# Fitting a minibinder to a sigma-70 region 4 protein

This site asks a binder to cover exposed hydrophobic side chains while accommodating the serines, glutamate and basic residues among them. It belongs to an RNA polymerase sigma factor 70 region 4 type 2 domain-containing protein from Actinomycetota.

Target: MTKRTAHAELVGRVGADEADRLTQMFLEDLMTKREAAAELGMSLSVFEYRLSQGDTKHARLMSESVKPHGQPRWVVVREPIPGRPQTAREALGELFGPEEADRLVGLFLSELMLADEAAAIVGMPAKTLRADMYKGVVPYSRKLEPAAHKSPWVVLPDALPAIKKKREGR

Starting 81-residue minibinder: MKLKEKYEMEELPNGVRKYRYGEKVVVLSKDDDGEYNLLIMDNDKIDENAKSAKKGKLEEVDLSKEQYEFAQEIVDEVLKE

Backbone model:
């Protein structure tokens, strides 16, 4: 495994604290298709068609499994909007220019996992991992739709060592 | 002759289906409540003439005659179940 994660690249370039800040900004920029359509002032049907055509810059159709409970869902990275709080893409653009910012956001998104995927990688029950995520003890993770009663959880691979360590100490 | 035999269909990601008959396009998707939405347009001119309608609500949207006829045919042939 020689490929570095986006977070690891950032650690080498701007140090661990700034890398953590930028990584948290990326996680906070993640939205459902409904949230993204609403922010853009666009009907959900139009936005979903644009997603299906590949017309959005940073969006990914993610699937937990091939079973009905693992229905695919879009994860969309917030686009910069004038007058809104700074996005991770904008912060990265100030540091590295727009092309490198696009690459890094794309890398973050491509690395993103659903909780069930991460649990499978470390060999633990998905329910157990989601409970840990809910308790706030899993780094680089978040509930995709915080206001919803039920929502998938997402996590970056940089959390895997900590997840593994916690599993082994139980 | 049924319109079904004259139109094209393309499957897109996440269960979205695009139907085309000449210049007329209907994009069929299912919302979170399980209800069908139709996105109706001429060619792929989303920004200028795309209109959205729920199944069974086509009369509430300002569609051209040709748009309505194609969209209604999709409802009748594809969603009749």

Nothing was assayed; all structures and effects on binding are model predictions. Each mutant was made from the current lead, initially the starting design. Residues belong to the binder unless labelled as the target's.

## 1. Val27Phe + Leu39Phe

Val27Phe + Leu39Phe was evaluated first, and the result was a looser predicted binder than the starting design. Both original strand residues lay against target Tyr49, and Leu39 also met target Val46. The mutant could not be placed reliably, perhaps because the rings crowded a patch suited to smaller aliphatic groups.

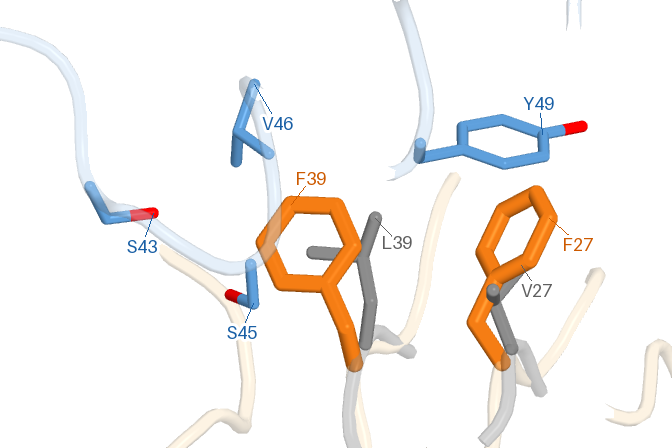
Leu39Phe and Val27Phe overlaid on the earlier pose near target Val46 and Tyr49, with old side chains gray, new ones orange and target residues blue. The close-ups each come from a single predicted structure, whose polar contacts are dashed; some don't hold up in repeat predictions, and the text doesn't count them.

## 2. Leu12Phe + Pro13Asn

With Leu12Phe + Pro13Asn, predicted binding went down. On the first strand, Leu12 had touched target Tyr49 and Ser52, and Pro13 the same serine. No dependable complex emerged; either the added bulk or the loss of proline's rigidity could have been responsible.

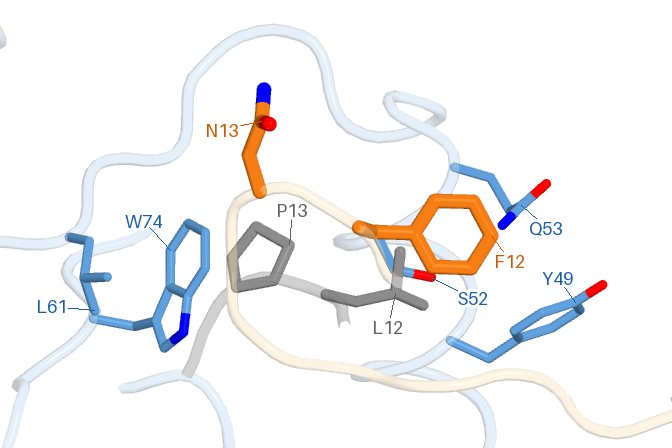
Leu12Phe and Pro13Asn near target Tyr49 and Ser52.

## 3. Asp32Asn + Leu39Gln

Asp32Asn + Leu39Gln was expected to leave the binder holding the target less tightly. It removed the loop charge that paired with target Arg34 and put a polar amide where leucine had covered target Val46 and Tyr49. Both could be costly, but the new geometry was uncertain.

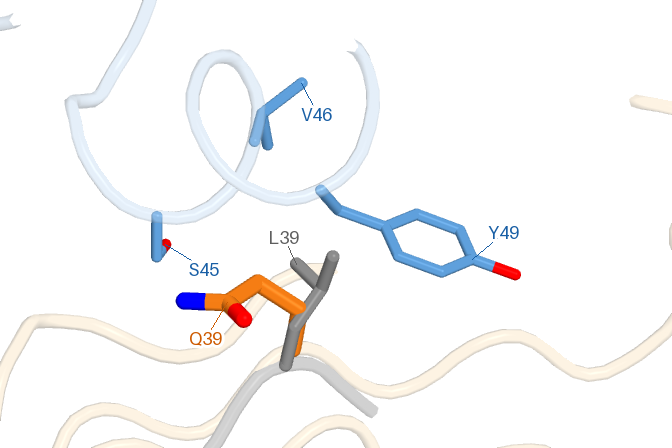
Leu39Gln overlaid on the earlier pose near target Val46 and Tyr49.

## 4. Ile46Leu + Lys54Ser

Engineered into the current lead, Ile46Leu + Lys54Ser greatly tightened predicted binding. Loop residue Ile46 had touched target Val46, Tyr49 and Arg50, whereas leucine kept only the valine. Position 54 made no lasting contact in either form.

Elsewhere, Ser29 gained a hydrogen bond to target Glu48 and Val16 reached target Ser52, while Leu12 lost that serine and Asn14 left target Glu48 and Leu61. The benefit may have come from this reseating, though neither substitution was tested alone. Both were carried forward.

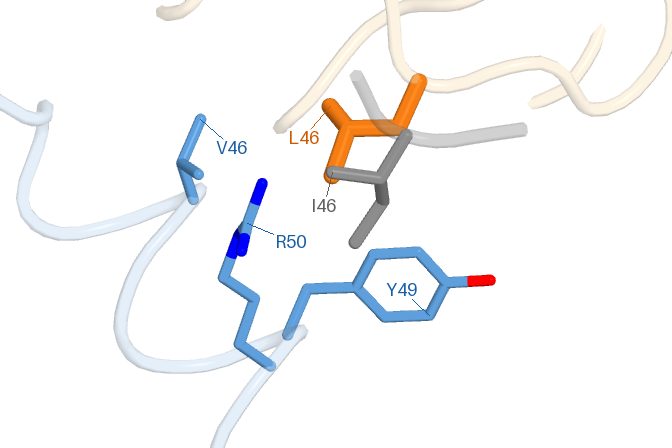
Ile46Leu near target Val46, Tyr49 and Arg50.

## 5. Leu12Pro + Asn14His + Leu38Ile + Leu39Tyr

Relative to the current lead, Leu12Pro + Asn14His + Leu38Ile + Leu39Tyr strongly disfavored the modelled complex. Leu12 and Leu39 had rested on target Tyr49 and Asn14 on target Trp74, while Leu38 grazed target Ser45. No reliable pose remained. Proline may have disrupted the strand, or tyrosine overfilled position 39.

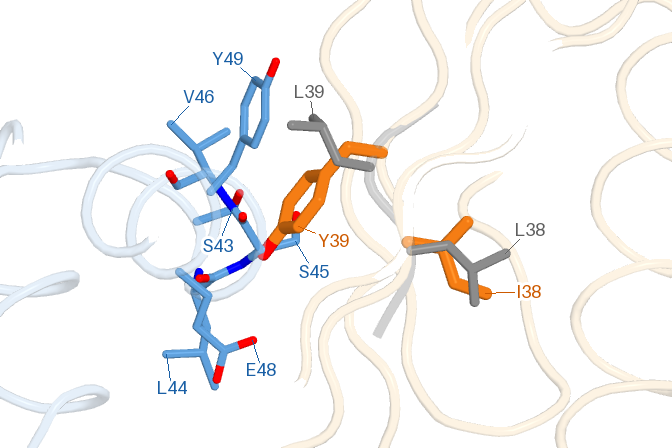
Leu39Tyr and Leu38Ile overlaid on the earlier pose near target Ser45, Val46 and Tyr49.

## 6. Asp32Leu + Leu39Tyr

Evaluating Asp32Leu + Leu39Tyr gave a far looser predicted binder. Leucine could not replace the salt bridge Asp32 now made with target Lys33, and position 39 again presented a ring to target Val46 and Tyr49. Either might explain the lack of a credible pose.

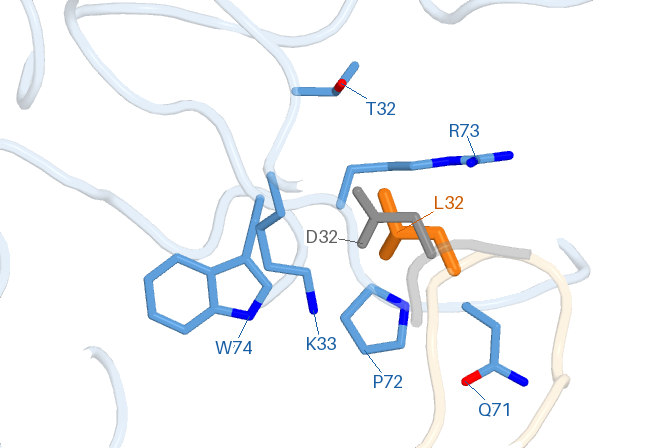
Asp32Leu overlaid on the earlier pose near target Lys33 and Arg73.

## 7. Pro13Asp + Asn14Thr

When Pro13Asp + Asn14Thr was made, computed binding fell sharply. Pro13 had contacted target Ser52, and Asn14 target Trp74. The new contacts could not be established, but proline and asparagine often shape turns, so the loop may have been distorted.

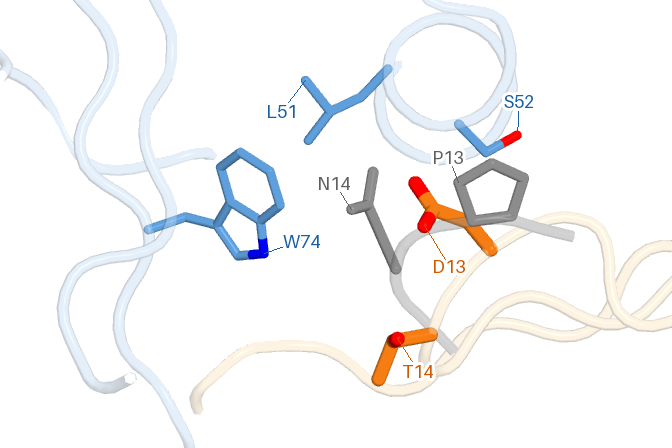
Asn14Thr and Pro13Asp overlaid on the earlier pose near target Leu51, Ser52 and Trp74.

## 8. Pro13Lys + Asn14Tyr + Lys30Arg + Lys45Asn

Pro13Lys + Asn14Tyr + Lys30Arg + Lys45Asn left the binder gripping more tightly in the prediction. Where Asn14 had met only target Trp74, Tyr14 also spread over target Leu51, Thr56 and Leu61. Lys30 had skimmed the surface, whereas Arg30 made a backbone hydrogen bond with target Lys33. Lys13 stayed on target Ser52, Leu12 regained it, and position 45 remained unengaged.

A ring covering a largely hydrophobic patch is a plausible cause, though it was not isolated. All four substitutions joined the current lead.

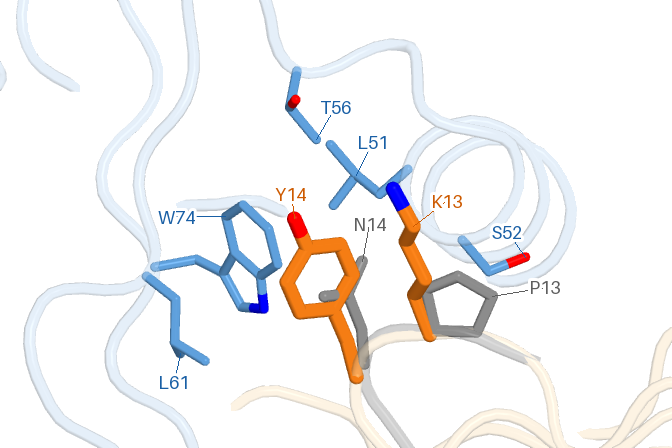
Asn14Tyr and Pro13Lys near target Leu51, Ser52, Thr56, Leu61 and Trp74.

## 9. Ser29Asn + Arg30Phe + Asp32Thr + Asp33Asn

Ser29Asn + Arg30Phe + Asp32Thr + Asp33Asn was predicted to disfavor complex formation heavily. Ser29 and Arg30 had hydrogen-bonded to target Glu48 and Lys33, respectively, and the aspartates had paired with target Lys33 and Arg34. Removing the acids probably weakened charge complementarity, although no trustworthy pose showed this.

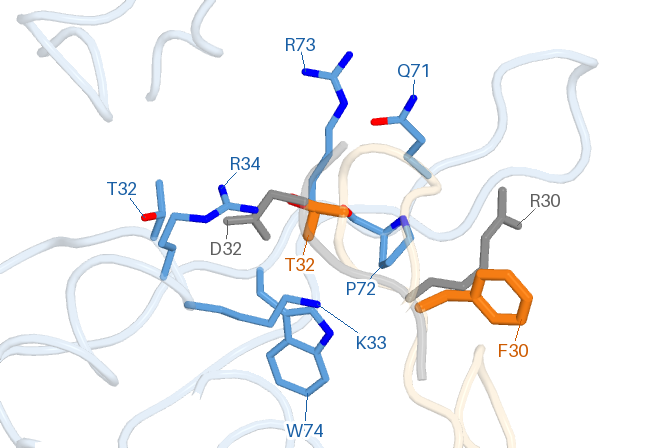
Asp32Thr and Arg30Phe overlaid on the earlier pose near target Lys33 and Arg34.

## 10. Lys24Leu + Arg30Lys

Built into the current lead, Lys24Leu + Arg30Lys loosened predicted binding. Position 24 had no persistent contact before or after, and Lys30 kept the backbone hydrogen bond. Leu46 gained target Tyr49, but Tyr14 lost target Thr56 and Asp32 lost its salt bridge to target Lys33, suggesting an indirect effect.

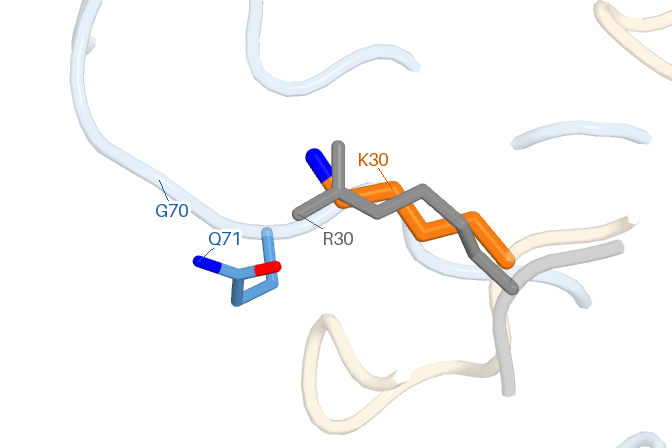
Arg30Lys near target Gly70 and Gln71.

## 11. Tyr14Arg + Val16Asn + Asp32Asn + Leu46Asn

Next came Tyr14Arg + Val16Asn + Asp32Asn + Leu46Asn, a much weaker predicted binder. Tyr14 had covered the patch around target Trp74, while Val16 touched target Ser52 and Leu46 target Val46. Making these more polar while neutralizing Asp32 likely sacrificed both packing and salt bridges; the binding mode was unresolved.

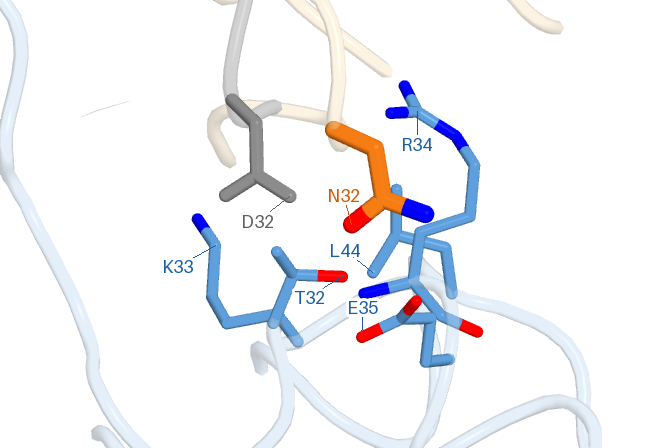
Asp32Asn overlaid on the earlier pose near target Lys33 and Arg34.

## 12. Arg30Lys + Leu79Lys

With Arg30Lys + Leu79Lys, predicted binding stayed about the same, and the current lead was kept. The backbone hydrogen bond to target Lys33 survived, and helix position 79 stayed out of the interface. Lysine thus seemed acceptable at 30, pointing tentatively to Lys24Leu as the liability in mutant 10.

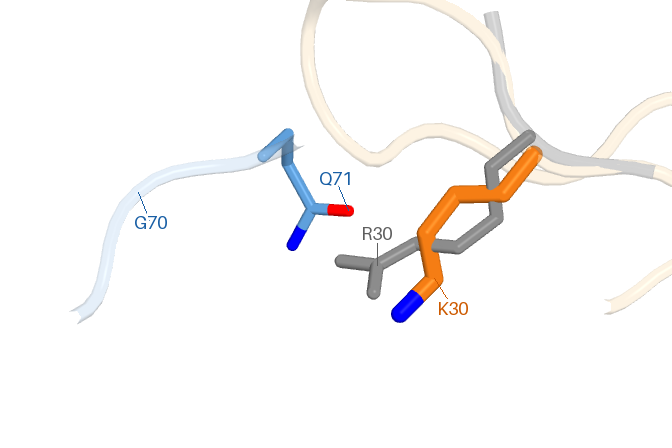
Arg30Lys beside target Gly70 and Gln71.

## 13. Leu12Tyr + Leu38Ala

Leu12Tyr + Leu38Ala was expected to leave binding far weaker. Tyr12 kept target Tyr49 but lost target Ser52, and Ala38 brushed target Ser45 as leucine had. These small shifts hardly explain so large a drop; shortening Leu38 might have harmed the binder's own packing.

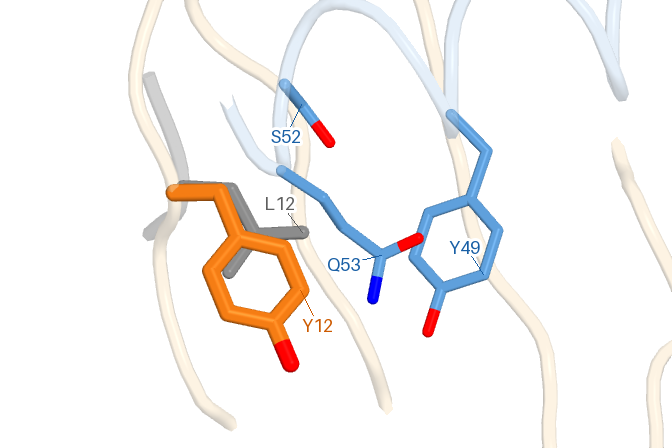
Leu12Tyr near target Tyr49, Ser52 and Gln53.

## 14. Asp33Asn + Leu46Tyr

Introduced into the current lead, Asp33Asn + Leu46Tyr greatly loosened modelled binding. Asp33 had paired with target Arg34, and Leu46 had sat against target Val46. Without a convincing pose, lost charge and excess bulk both remained possible causes.

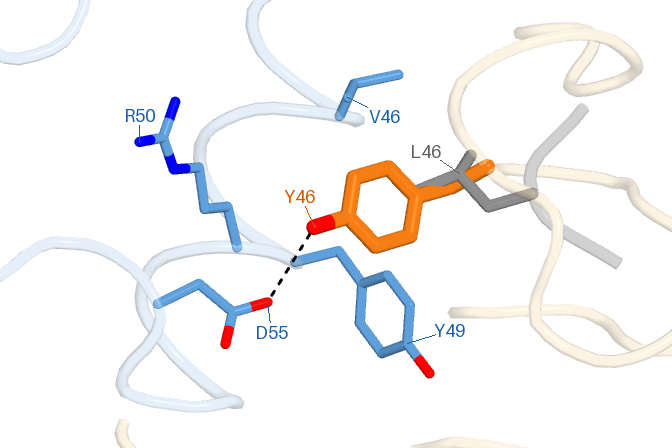
Leu46Tyr near target Val46, Tyr49 and Arg50.

## 15. Tyr14Ser + Asn37Val + Leu39Phe + Leu46Ile

Against the current lead, Tyr14Ser + Asn37Val + Leu39Phe + Leu46Ile strongly disfavored the predicted complex. Serine was presumably too short to cover the patch around target Leu51 and Trp74. Both leucines on target Val46 also changed, as did Asn37, which had only grazed the target helix. The mutant's placement was uncertain.

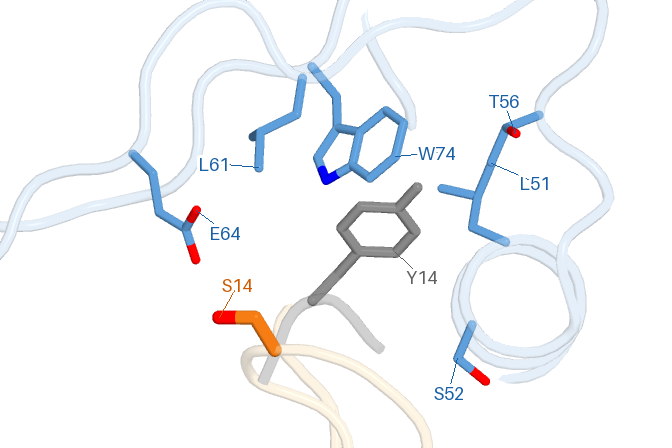
Tyr14Ser overlaid on the earlier pose near target Leu51, Thr56, Leu61 and Trp74.

## 16. Val16Thr + Ala53Val

Val16Thr + Ala53Val was evaluated and gave a tighter predicted binder. Strand residue Thr16 rested on target Ser52 as valine had, and position 53 made no sustained contact either way. Asn37 gained a hydrogen bond to target Glu48, while Lys55 approached the like-charged target Arg34. Threonine, a polar group of valine's shape, may suit this spot, but the contacts did not settle the cause. Both substitutions were kept.

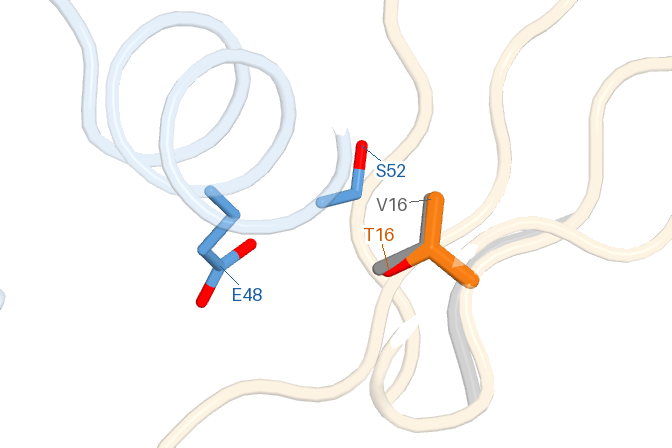
Val16Thr near target Glu48 and Ser52.

## What the predictions favor

Mutant 16 was the best overall, with far better predicted binding than the start. It carried Pro13Lys + Asn14Tyr + Val16Thr + Lys30Arg + Lys45Asn + Ile46Leu + Ala53Val + Lys54Ser.

Final sequence: MKLKEKYEMEELKYGTRKYRYGEKVVVLSRDDDGEYNLLIMDNDNLDENAKSVSKGKLEEVDLSKEQYEFAQEIVDEVLKE

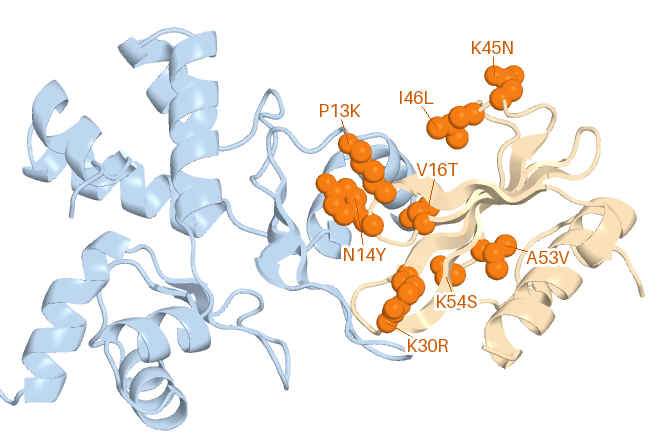
The final complex, with the target pale blue, the binder pale orange and side chains changed from the start as orange spheres.

The predictions favor an aliphatic center: Leu12, Val27, Leu39 and Met41 around target Tyr49, with Lys18 hydrogen-bonding to it, and Leu39 and Leu46 on target Val46. Beside this, they favor tyrosine at 14 over target Leu51, Thr56 and Trp74, and a compact residue at 16.

At the polar rim, they favor Ser29 and Asn37 hydrogen-bonding to target Glu48, and binder Ser52 to target Ser43 and Ser45. Arginine or lysine serves at 30. An acidic stretch at 31–33 suits target Lys33 and Arg34, although the pairings shifted, ending with Asp31 bridging to the arginine.

They argue against aromatics at 12, 39 or 46, amides at 39 or 46, and neutralizing the acidic loop. Since substitutions always came in groups, each of these preferences remains an inference.